# Fitting a minibinder to ribose-5-phosphate isomerase

A loop tyrosine is the landmark of this site on bacterial ribose-5-phosphate isomerase. Near it lie a phenylalanine and a helix bearing both leucines and charged residues.

Target sequence: MRLVIGADHAGFEAKEKLKKFLQGLGHEVSDFGCYSTDPVDFPDVALLVGEAVRKKEFDRAVLVDGFNGAMPLAANKLAGIRAVAAYDIISARFAAAHEDCNVLCLGGKTHGELALQEMLKVWLNTPFEGGKYQKRLDKITAIEQRCC

Starting binder, 64 residues: VEELERILRDNPEDAADQVDIYIRRARRNIDPVLIDALRRLARHAIRHGELESAIDLLRVHLRQ

The two are predicted to dock like this:
């Protein structure tokens, strides 16, 4: 799968480990920053990652911050992005199954590497159920279009 | 893309200016909010020796 990953400085170290993990699973992973622990503004990363997914340059994205609030806040301002914060295996599974999440958000300071890896695997391997969940996502699309 | 990569590798002291020049030349009807974020992240990548990442950022977001 063609993936893009991004983080702010609080998520940088987790991002580097998760990038290697996803590459080890056989995915193509592009890294849109950040590239050190030096501070960066999370909306810049979220915008560049989210726009690349909107354009279909990548199939899905992973965004990592410290506490899992900032990246989903910013990414969800982009029409067509369904960014979901995952906190456990259950939230990661239903981000895929019910929300057709195209951007999974993770907290680099709230969870250890193994927990984050398991959430990624579950999200990537769980199919979207469609049906009534697609009808609910269509209502989200209608909400987005009110702002245009 | 290969040409931009060569320029950036050959001129590391001027890499930030080369990014600015490349963005300016490629500009069309591109959202200025996106362009500002792109410039900041591409320059950040170059500052930290992440040349391939900077090129990927530029290629993906400046493509027509």
């Amino acid at each position: 799968m063609r993936l893009v990953i991004g983080a702010d400085h609080a998520g940088f170290e987790a991002k580097e480990k998760l990038k290697k993990f996803l590459q080890g699973l056989g995915h193509e992973v592009s890294d849109f920053g950040c590239y050190s622990t030096d501070p960066v503004d999370f909306p810049d990363v979220a915008l560049l990652v989210g726009e690349a997914v909107r354009k279909k340059e990548f199939d899905r994205a992973v965004l990592v911050d410290g506490f899992n609030g900032a990246m989903p806040l910013a990414a969800n301002k982009l029409a067509g992005i369904r960014a979901v914060a995952a906190y456990d295996i259950i939230s990661a599974r239903f981000a895929a199954a019910h929300e057709d999440c195209n951007v999974l958000c993770l907290g680099g300071k709230t969870h250890g590497e193994l927990a984050l890896q398991e959430m990624l695997k579950v999200w990537l391997n769980t199919p979207f159920e469609g049906g009534k969940y697609q009808k609910r996502l269509d209502k989200i699309t209608a909400i987005e279009q009110r702002c245009c | 893309v290969e040409e931009l990569e060569r320029i950036l590798r050959d001129n590391p002291e001027d890499a930030a200016d080369q990014v600015d020049i490349y963005i300016r030349r490629a500009r069309r009807n591109i959202d200025p909010v996106l362009i500002d974020a792109l410039r900041r992240l591409a320059r950040h990548a170059i500052r930290h020796g992440e040349l391939e990442s900077a090129i990927d950022l530029l290629r993906v977001h400046l493509r027509q």

The binder's third helix runs from target Leu47 and Leu48 to the loop carrying target Tyr35, while its fourth helix crosses target Phe32. All structures and binding effects here are computed, and only experiments could confirm them. Each mutant is compared with the reference, the best design so far, beginning with the starting binder. Mutations are always in the binder.

## The center and rim of the interface

What happens with methionine in place of Leu41, asparagine in place of Ser53 and glutamate in place of Asp56?

The set is predicted to be beneficial and becomes the reference. Met41 keeps target Leu48 and trades target Asp44 and Val45 for Tyr35, which Asn53 also touches. Glu56 hydrogen-bonds to target Ser30, which the shorter aspartate only grazed. Added reach may help, though no single mutation can be credited.

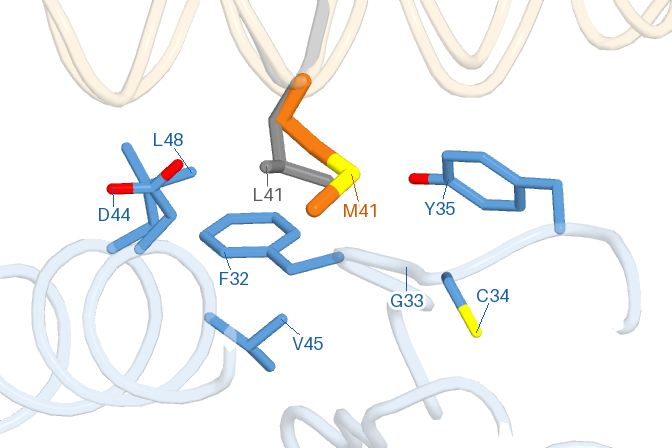
Methionine (orange) in place of binder Leu41 (gray), with target residues including Tyr35 and Leu48 in blue. The close-ups each come from a single predicted structure, whose polar contacts are dashed; the discussion ignores those that don't recur across predictions.

What about aspartate in place of Glu50, lysine in place of Asn53 and glutamine in place of Arg63?

This mutant is predicted to be neutral, so the reference stays. Asp50 nearly loses target Tyr35, and Gln63 gives up the salt bridge to target Glu57. Lys53 approaches the like-charged target Lys19 but adds contact with target Asp31, perhaps offsetting the losses.

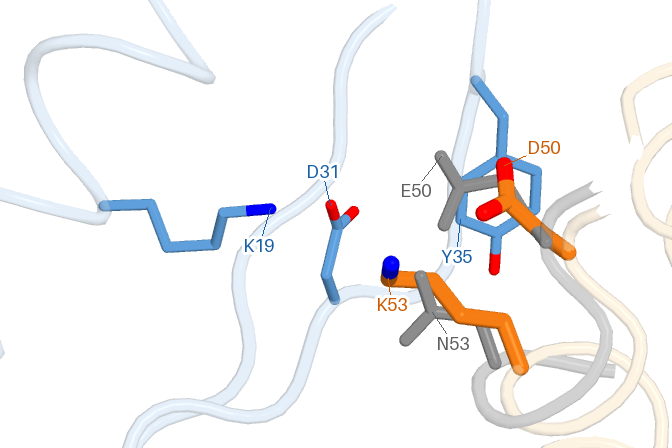
Lysine in place of Asn53 and aspartate in place of Glu50, near target Lys19, Asp31 and Tyr35.

## Along the target's helix

How does the binder fare with histidine in place of Leu34 and asparagine in place of both Leu38 and His61?

These mutations are expected to hurt. Positions 34 and 38 keep their partners, but polar groups now face target Leu47 and Leu48, probably a poorer match. Asn61 loses histidine's contact with target Phe32 and its hydrogen bond to the target Leu48 backbone.

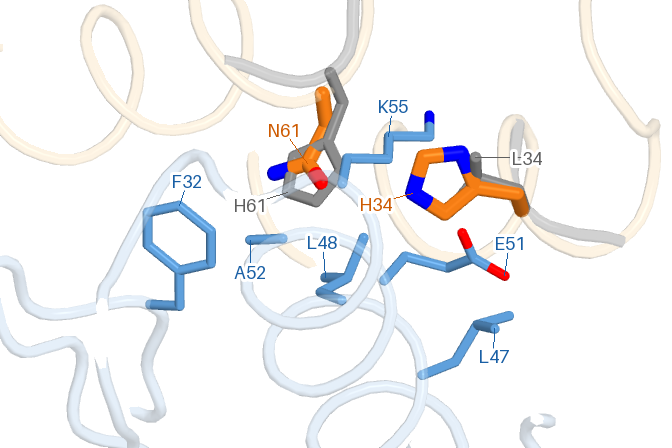
Histidine in place of Leu34 and asparagine in place of His61, near target Phe32, Leu47 and Leu48.

What follows from alanine in place of Val33, phenylalanine in place of Leu38 and aspartate in place of Glu56?

The result is a predicted loss. Position 33 remains marginal, but Phe38 only brushes target Leu48, where leucine packed, and Asp56 drops the hydrogen bond to target Ser30. Either lost contact could contribute.

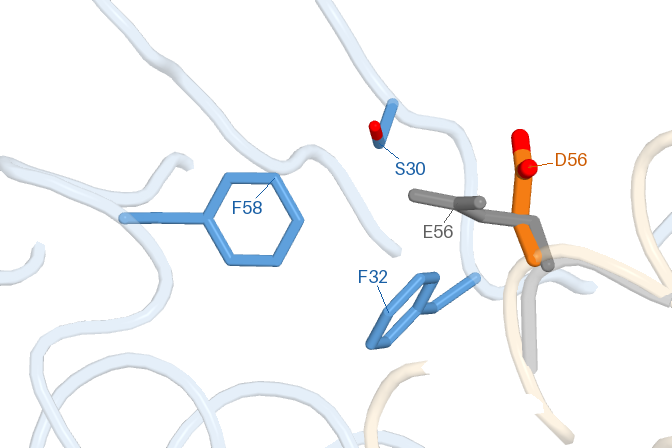
Aspartate in place of Glu56, beside target Ser30, Phe32 and Phe58.

And leucine in place of Ala37, isoleucine in place of Arg40 and phenylalanine in place of Glu56?

A large loss is predicted. The salt bridge from Arg40 to target Asp44 disappears, as does the hydrogen bond from Glu56 to target Ser30. Leu37 reaches target Leu47 while binder Leu34 loses target Leu47 and Glu51, suggesting that bulk at 37 displaces its neighbor.

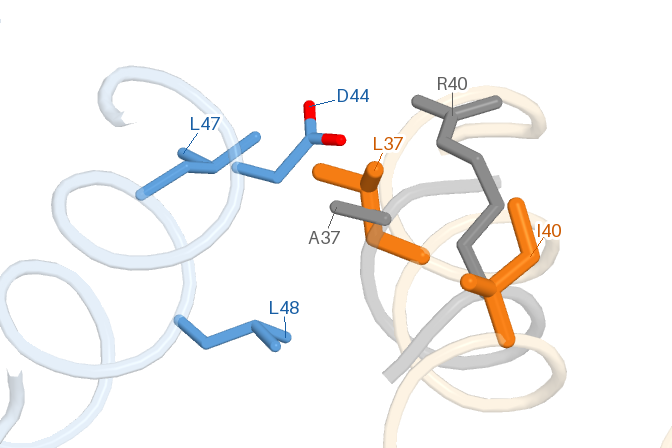
Leucine in place of Ala37 and isoleucine in place of Arg40, facing target Asp44, Leu47 and Leu48.

## Around target Phe32 and Tyr35

What is the effect of methionine in place of Leu57, phenylalanine in place of Val60 and aspartate in place of Arg63?

Together they are predicted to be deleterious. Met57 keeps target Phe32 but loses Tyr35, while Phe60 adds target Ala52. Asp63 cannot pair with the acidic target Glu57. That salt bridge also vanished in a neutral mutant, so its loss alone is an unlikely explanation.

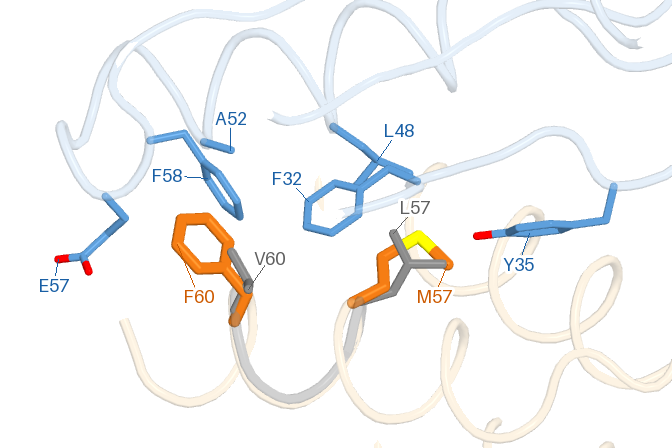
Phenylalanine in place of Val60 and methionine in place of Leu57, near target Phe32, Tyr35 and Phe58.

What comes of valine in place of Leu34, glutamate in place of Met41 and tyrosine in place of His48?

They are expected to hurt badly. The model finds no reliable placement for this mutant, so its contacts are unknown. Plausibly, a charge is costly where Met41 met target Tyr35 and Leu48, and tyrosine may not reproduce the hydrogen bonds from His48 to target Ser36 and Asp38.

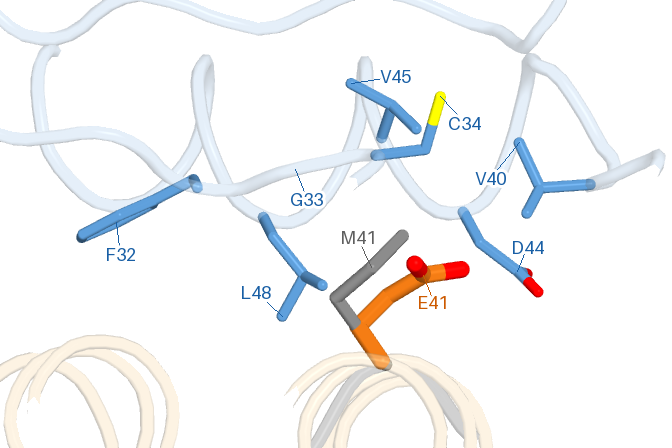
Glutamate in place of Met41, laid onto the earlier design's pose near target Asp44, Val45 and Leu48.

How about lysine in place of Leu34, methionine in place of Ala45 and arginine in place of His48?

The predicted loss is large. Lys34 abandons target Leu47 and Glu51 and sits near target Lys55, where repulsion is likely. Arg48 touches the loop without histidine's hydrogen bonds. Met45 reaches target Phe32, but binder Met41 and Leu57 both lose target Tyr35, possibly through crowding.

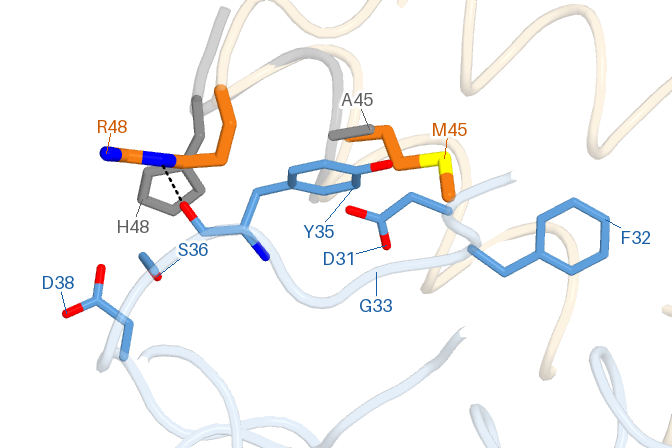
Arginine in place of His48 and methionine in place of Ala45, near target Phe32, Tyr35, Ser36 and Asp38.

Where do phenylalanine in place of Met41, valine in place of Leu57 and tryptophan in place of His61 lead?

This mutant is predicted to be strongly deleterious. Both new rings touch more of the target, but Trp61 lacks the hydrogen bond to the target Leu48 backbone, and Val57 loses target Tyr35. Broader contact apparently does not ensure a better fit.

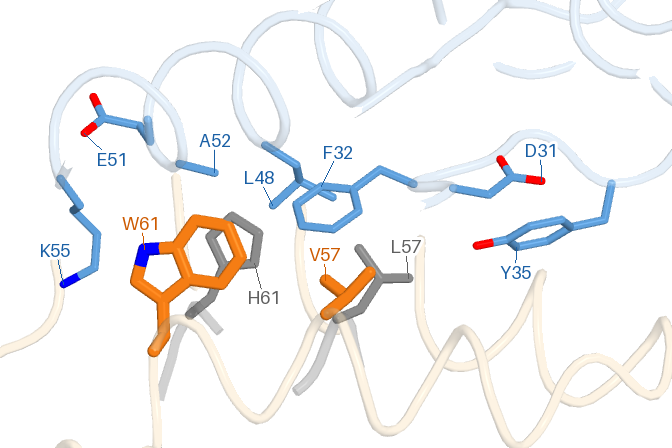
Tryptophan in place of His61 and valine in place of Leu57, near target Phe32, Tyr35 and Leu48.

What results from phenylalanine in place of Leu34, tyrosine in place of Ala37 and valine in place of His44?

They bring a large predicted loss. The aromatic rings still meet the target's helix. His44, however, lay against target Cys34, Tyr35 and Val40 and hydrogen-bonded to the Tyr35 backbone, whereas valine scarcely reaches that loop. Binder His48 loses its hydrogen bonds too, so a loosened hold on the loop is a likely contributor.

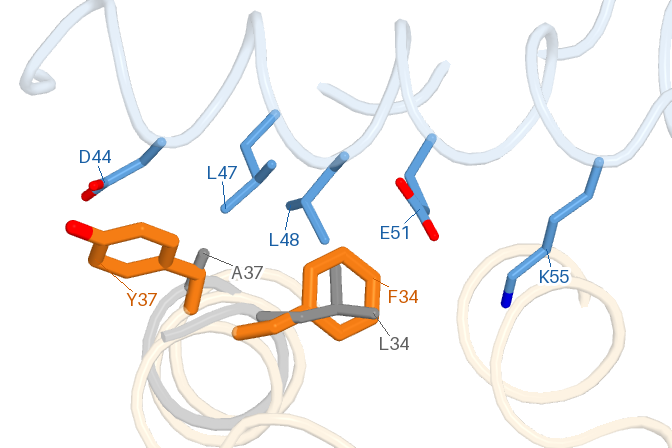
Phenylalanine in place of Leu34 and tyrosine in place of Ala37, along target Asp44, Leu47, Leu48 and Glu51.

## The polar border and the core within it

What happens with serine in place of Arg40, aspartate in place of Asn53 and alanine in place of Glu56?

Little change is predicted, and the reference stands. The salt bridge to target Asp44 and hydrogen bond to target Ser30 are lost, and Asp53 nears the like-charged target Asp31. These border interactions may matter little, or new packing against target Leu48 and Ala52 may compensate.

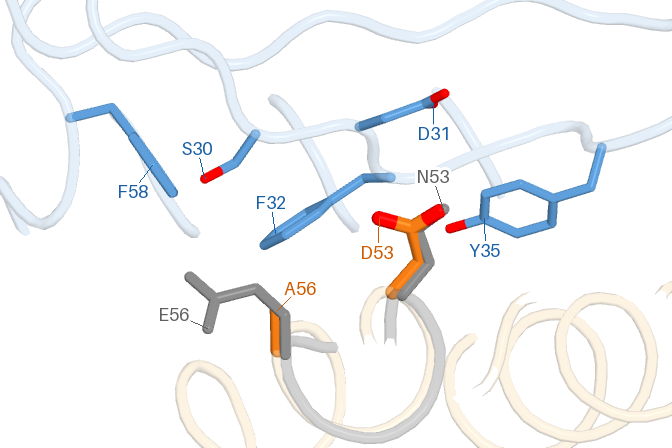
Aspartate in place of Asn53 and alanine in place of Glu56, beside target Ser30, Asp31 and Tyr35.

What about alanine in place of Glu5, arginine in place of Glu50 and methionine in place of Leu57?

This is a predicted gain, and all three mutations enter the reference. Ala5 makes no lasting target contact, and Arg50 keeps target Tyr35 despite nearing the positive target Lys19. Met57, like leucine, touches target Phe32 and Tyr35. The benefit may be indirect: binder Met41 exchanges target Tyr35 for Asp44 and Val45, and binder Asn53 gains a hydrogen bond to the target Asp31 backbone. Met57 also appeared in a deleterious mutant, so it cannot claim the credit.

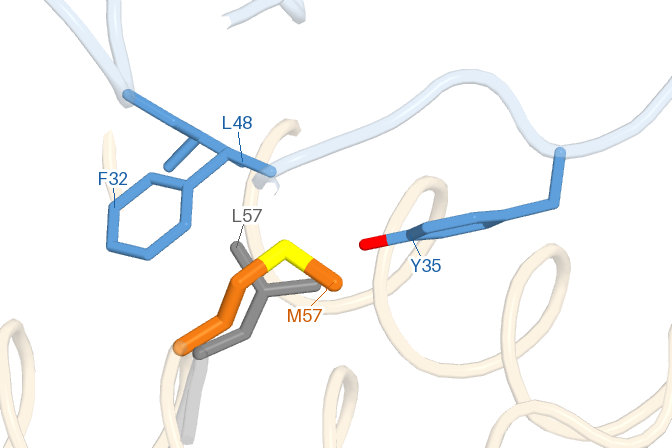
Methionine in place of Leu57, among target Phe32, Tyr35 and Leu48.

How do phenylalanine in place of Ala37, lysine in place of Met41 and serine in place of Asn53 fare?

They are expected to hurt greatly. No dependable bound arrangement emerges, leaving only the old contacts as a guide. A ring may not fit where Ala37 met target Asp44 and Leu48, and lysine would bring charge into the largely nonpolar space beside target Val45 and Leu48.

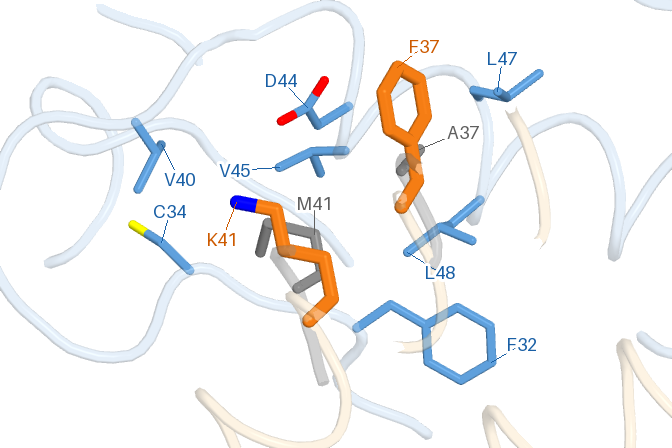
Lysine in place of Met41 and phenylalanine in place of Ala37, near target Asp44, Val45 and Leu48.

## Target Asp44 and its surroundings

What follows from serine in place of Arg40, lysine in place of Arg47 and asparagine in place of His61?

The combination is predicted to be deleterious. Lys47 only skims target Asp38, and Ser40 loses the salt bridge, as it did in a neutral mutant. Suspicion therefore falls on Asn61, which gives up target Glu51, Ala52 and the hydrogen bond to the Leu48 backbone.

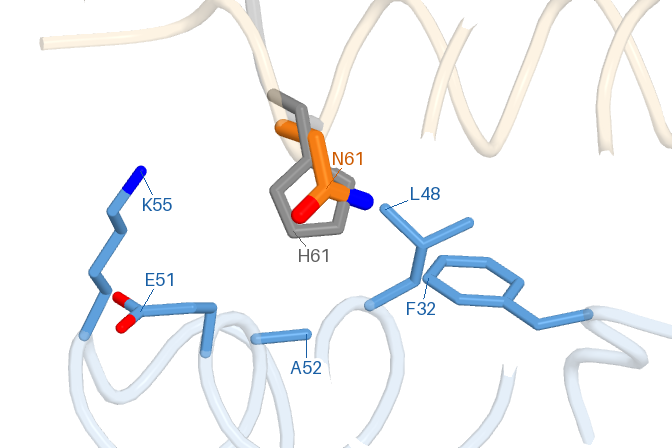
Asparagine in place of His61, near target Leu48, Glu51, Ala52 and Lys55.

And tyrosine in place of Leu34, glycine in place of Arg40 and phenylalanine in place of Glu56?

A loss is predicted. Tyr34 shifts from target Leu47 to Leu48 and hydrogen-bonds to target Lys55, but Phe56 forfeits the hydrogen bond to target Ser30. Gly40 loses target Asp44 and may also destabilize the binder's helix.

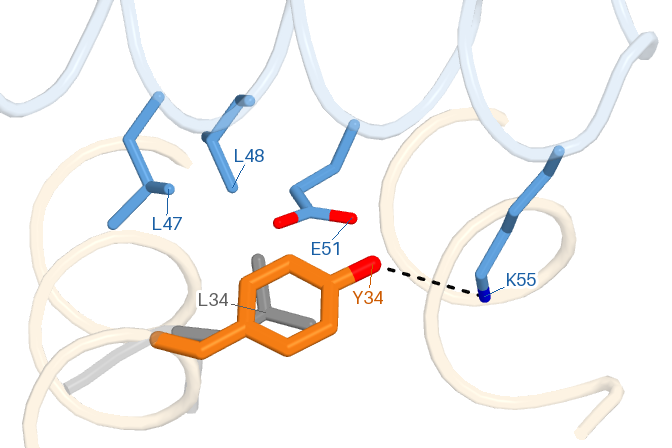
Tyrosine in place of Leu34, beside target Leu47, Leu48, Glu51 and Lys55.

What is the effect of asparagine in place of Arg40, threonine in place of Ala45 and lysine in place of Arg50?

These mutations are expected to hurt. Asn40 replaces the salt bridge to target Asp44 with a hydrogen bond, and binder Asp36 now lies near that same acid. Thr45 and Lys50 keep target Tyr35, but binder His44 and Met57 stop packing against it, perhaps because threonine takes more room.

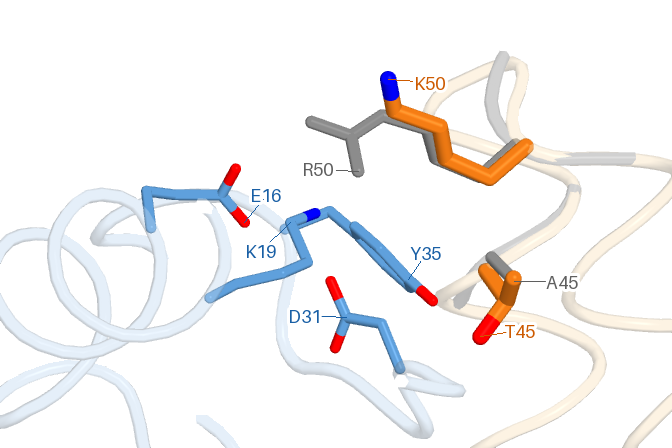
Lysine in place of Arg50 and threonine in place of Ala45, near target Lys19 and Tyr35.

What comes of tryptophan in place of Leu38, asparagine in place of Arg40 and valine in place of Asn53?

The outcome is a large predicted loss. Trp38 hardly engages target Leu48, suggesting a poorer shape than leucine's, and Val53 loses the hydrogen bond to the target Asp31 backbone. Asn40 again hydrogen-bonds to target Asp44, with binder Asp36 close by.

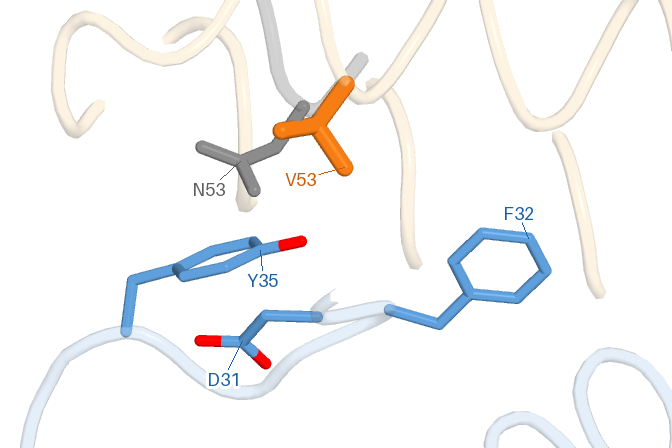
Valine in place of Asn53, beside target Asp31, Phe32 and Tyr35.

## The ends of the interface

How does the binder respond to asparagine in place of His48, tryptophan in place of Arg50 and serine in place of His61?

The mutations are predicted to be deleterious. Trp50 retains target Tyr35, but Asn48 loses the hydrogen bonds to target Ser36 and Asp38. Ser61 bonds through its backbone to target Lys55 while surrendering target Leu48, Glu51 and Ala52. Neither smaller residue seems to replace histidine's mix of packing and bonding.

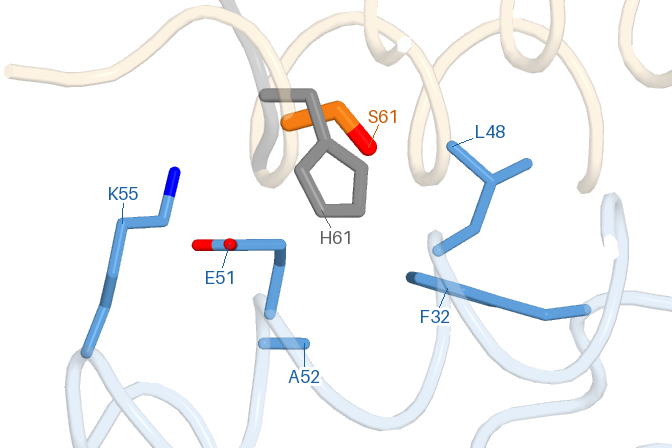
Serine in place of His61, near target Leu48, Glu51, Ala52 and Lys55.

What happens with isoleucine in place of Leu34, lysine in place of Leu38 and histidine in place of Glu56?

They are expected to hurt severely. Ile34 keeps leucine's partners, while Lys38 sets a charged residue against target Leu48, probably a mismatch. His56 loses the hydrogen bond to target Ser30. Binder Val60 and Arg63 also lose their polar links to target Lys55 and Glu57, hinting at a wider shift.

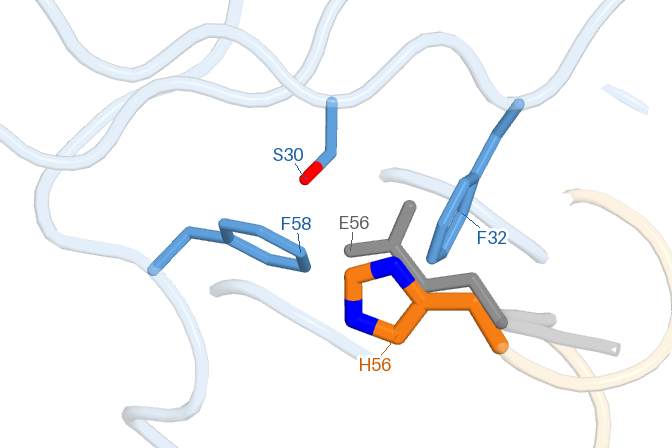
Histidine in place of Glu56, beside target Ser30, Phe32 and Phe58.

## The interface as a whole

The best design has alanine in place of Glu5, methionine in place of Leu41 and Leu57, arginine in place of Glu50, asparagine in place of Ser53 and glutamate in place of Asp56. It shows a large predicted gain over the start, with a confidently modelled interface.

Final sequence: VEELARILRDNPEDAADQVDIYIRRARRNIDPVLIDALRRMARHAIRHGRLENAIEMLRVHLRQ

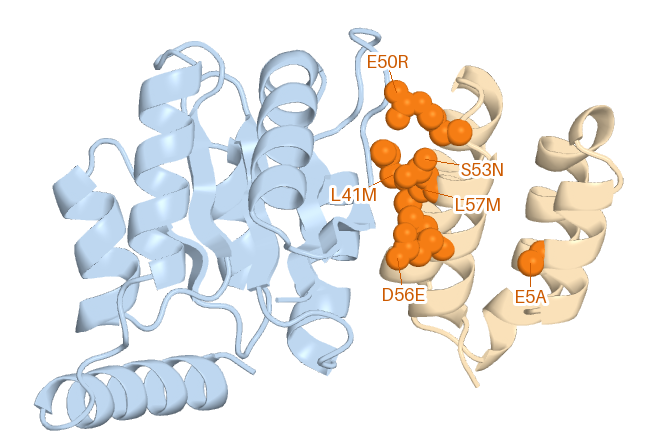
The final complex, with the target pale blue, the binder pale orange and side chains that differ from the start as orange spheres.

Because the mutations came in groups, preferences at single positions are inferences. The predictions favor a nonpolar core of moderate size: binder Leu34, Ala37, Leu38 and Met41 over the target helix around Leu48, Met57 and Val60 on target Phe32, and a small Ala45 against target Tyr35.

They also favor histidines that both pack and hydrogen-bond, with binder His44 and His48 on the tyrosine's loop and His61 at target Leu48. Binder positions 40, 50, 53, 56 and 63 seem more tolerant, though the best design keeps them polar, pairing Arg40, Asn53, Glu56 and Arg63 with target Asp44, Asp31, Ser30 and Glu57, respectively.

The predictions argue against charge at binder positions 38 and 41, larger residues at 37 and 45, new aromatic rings in the core, and replacing any of the three interface histidines.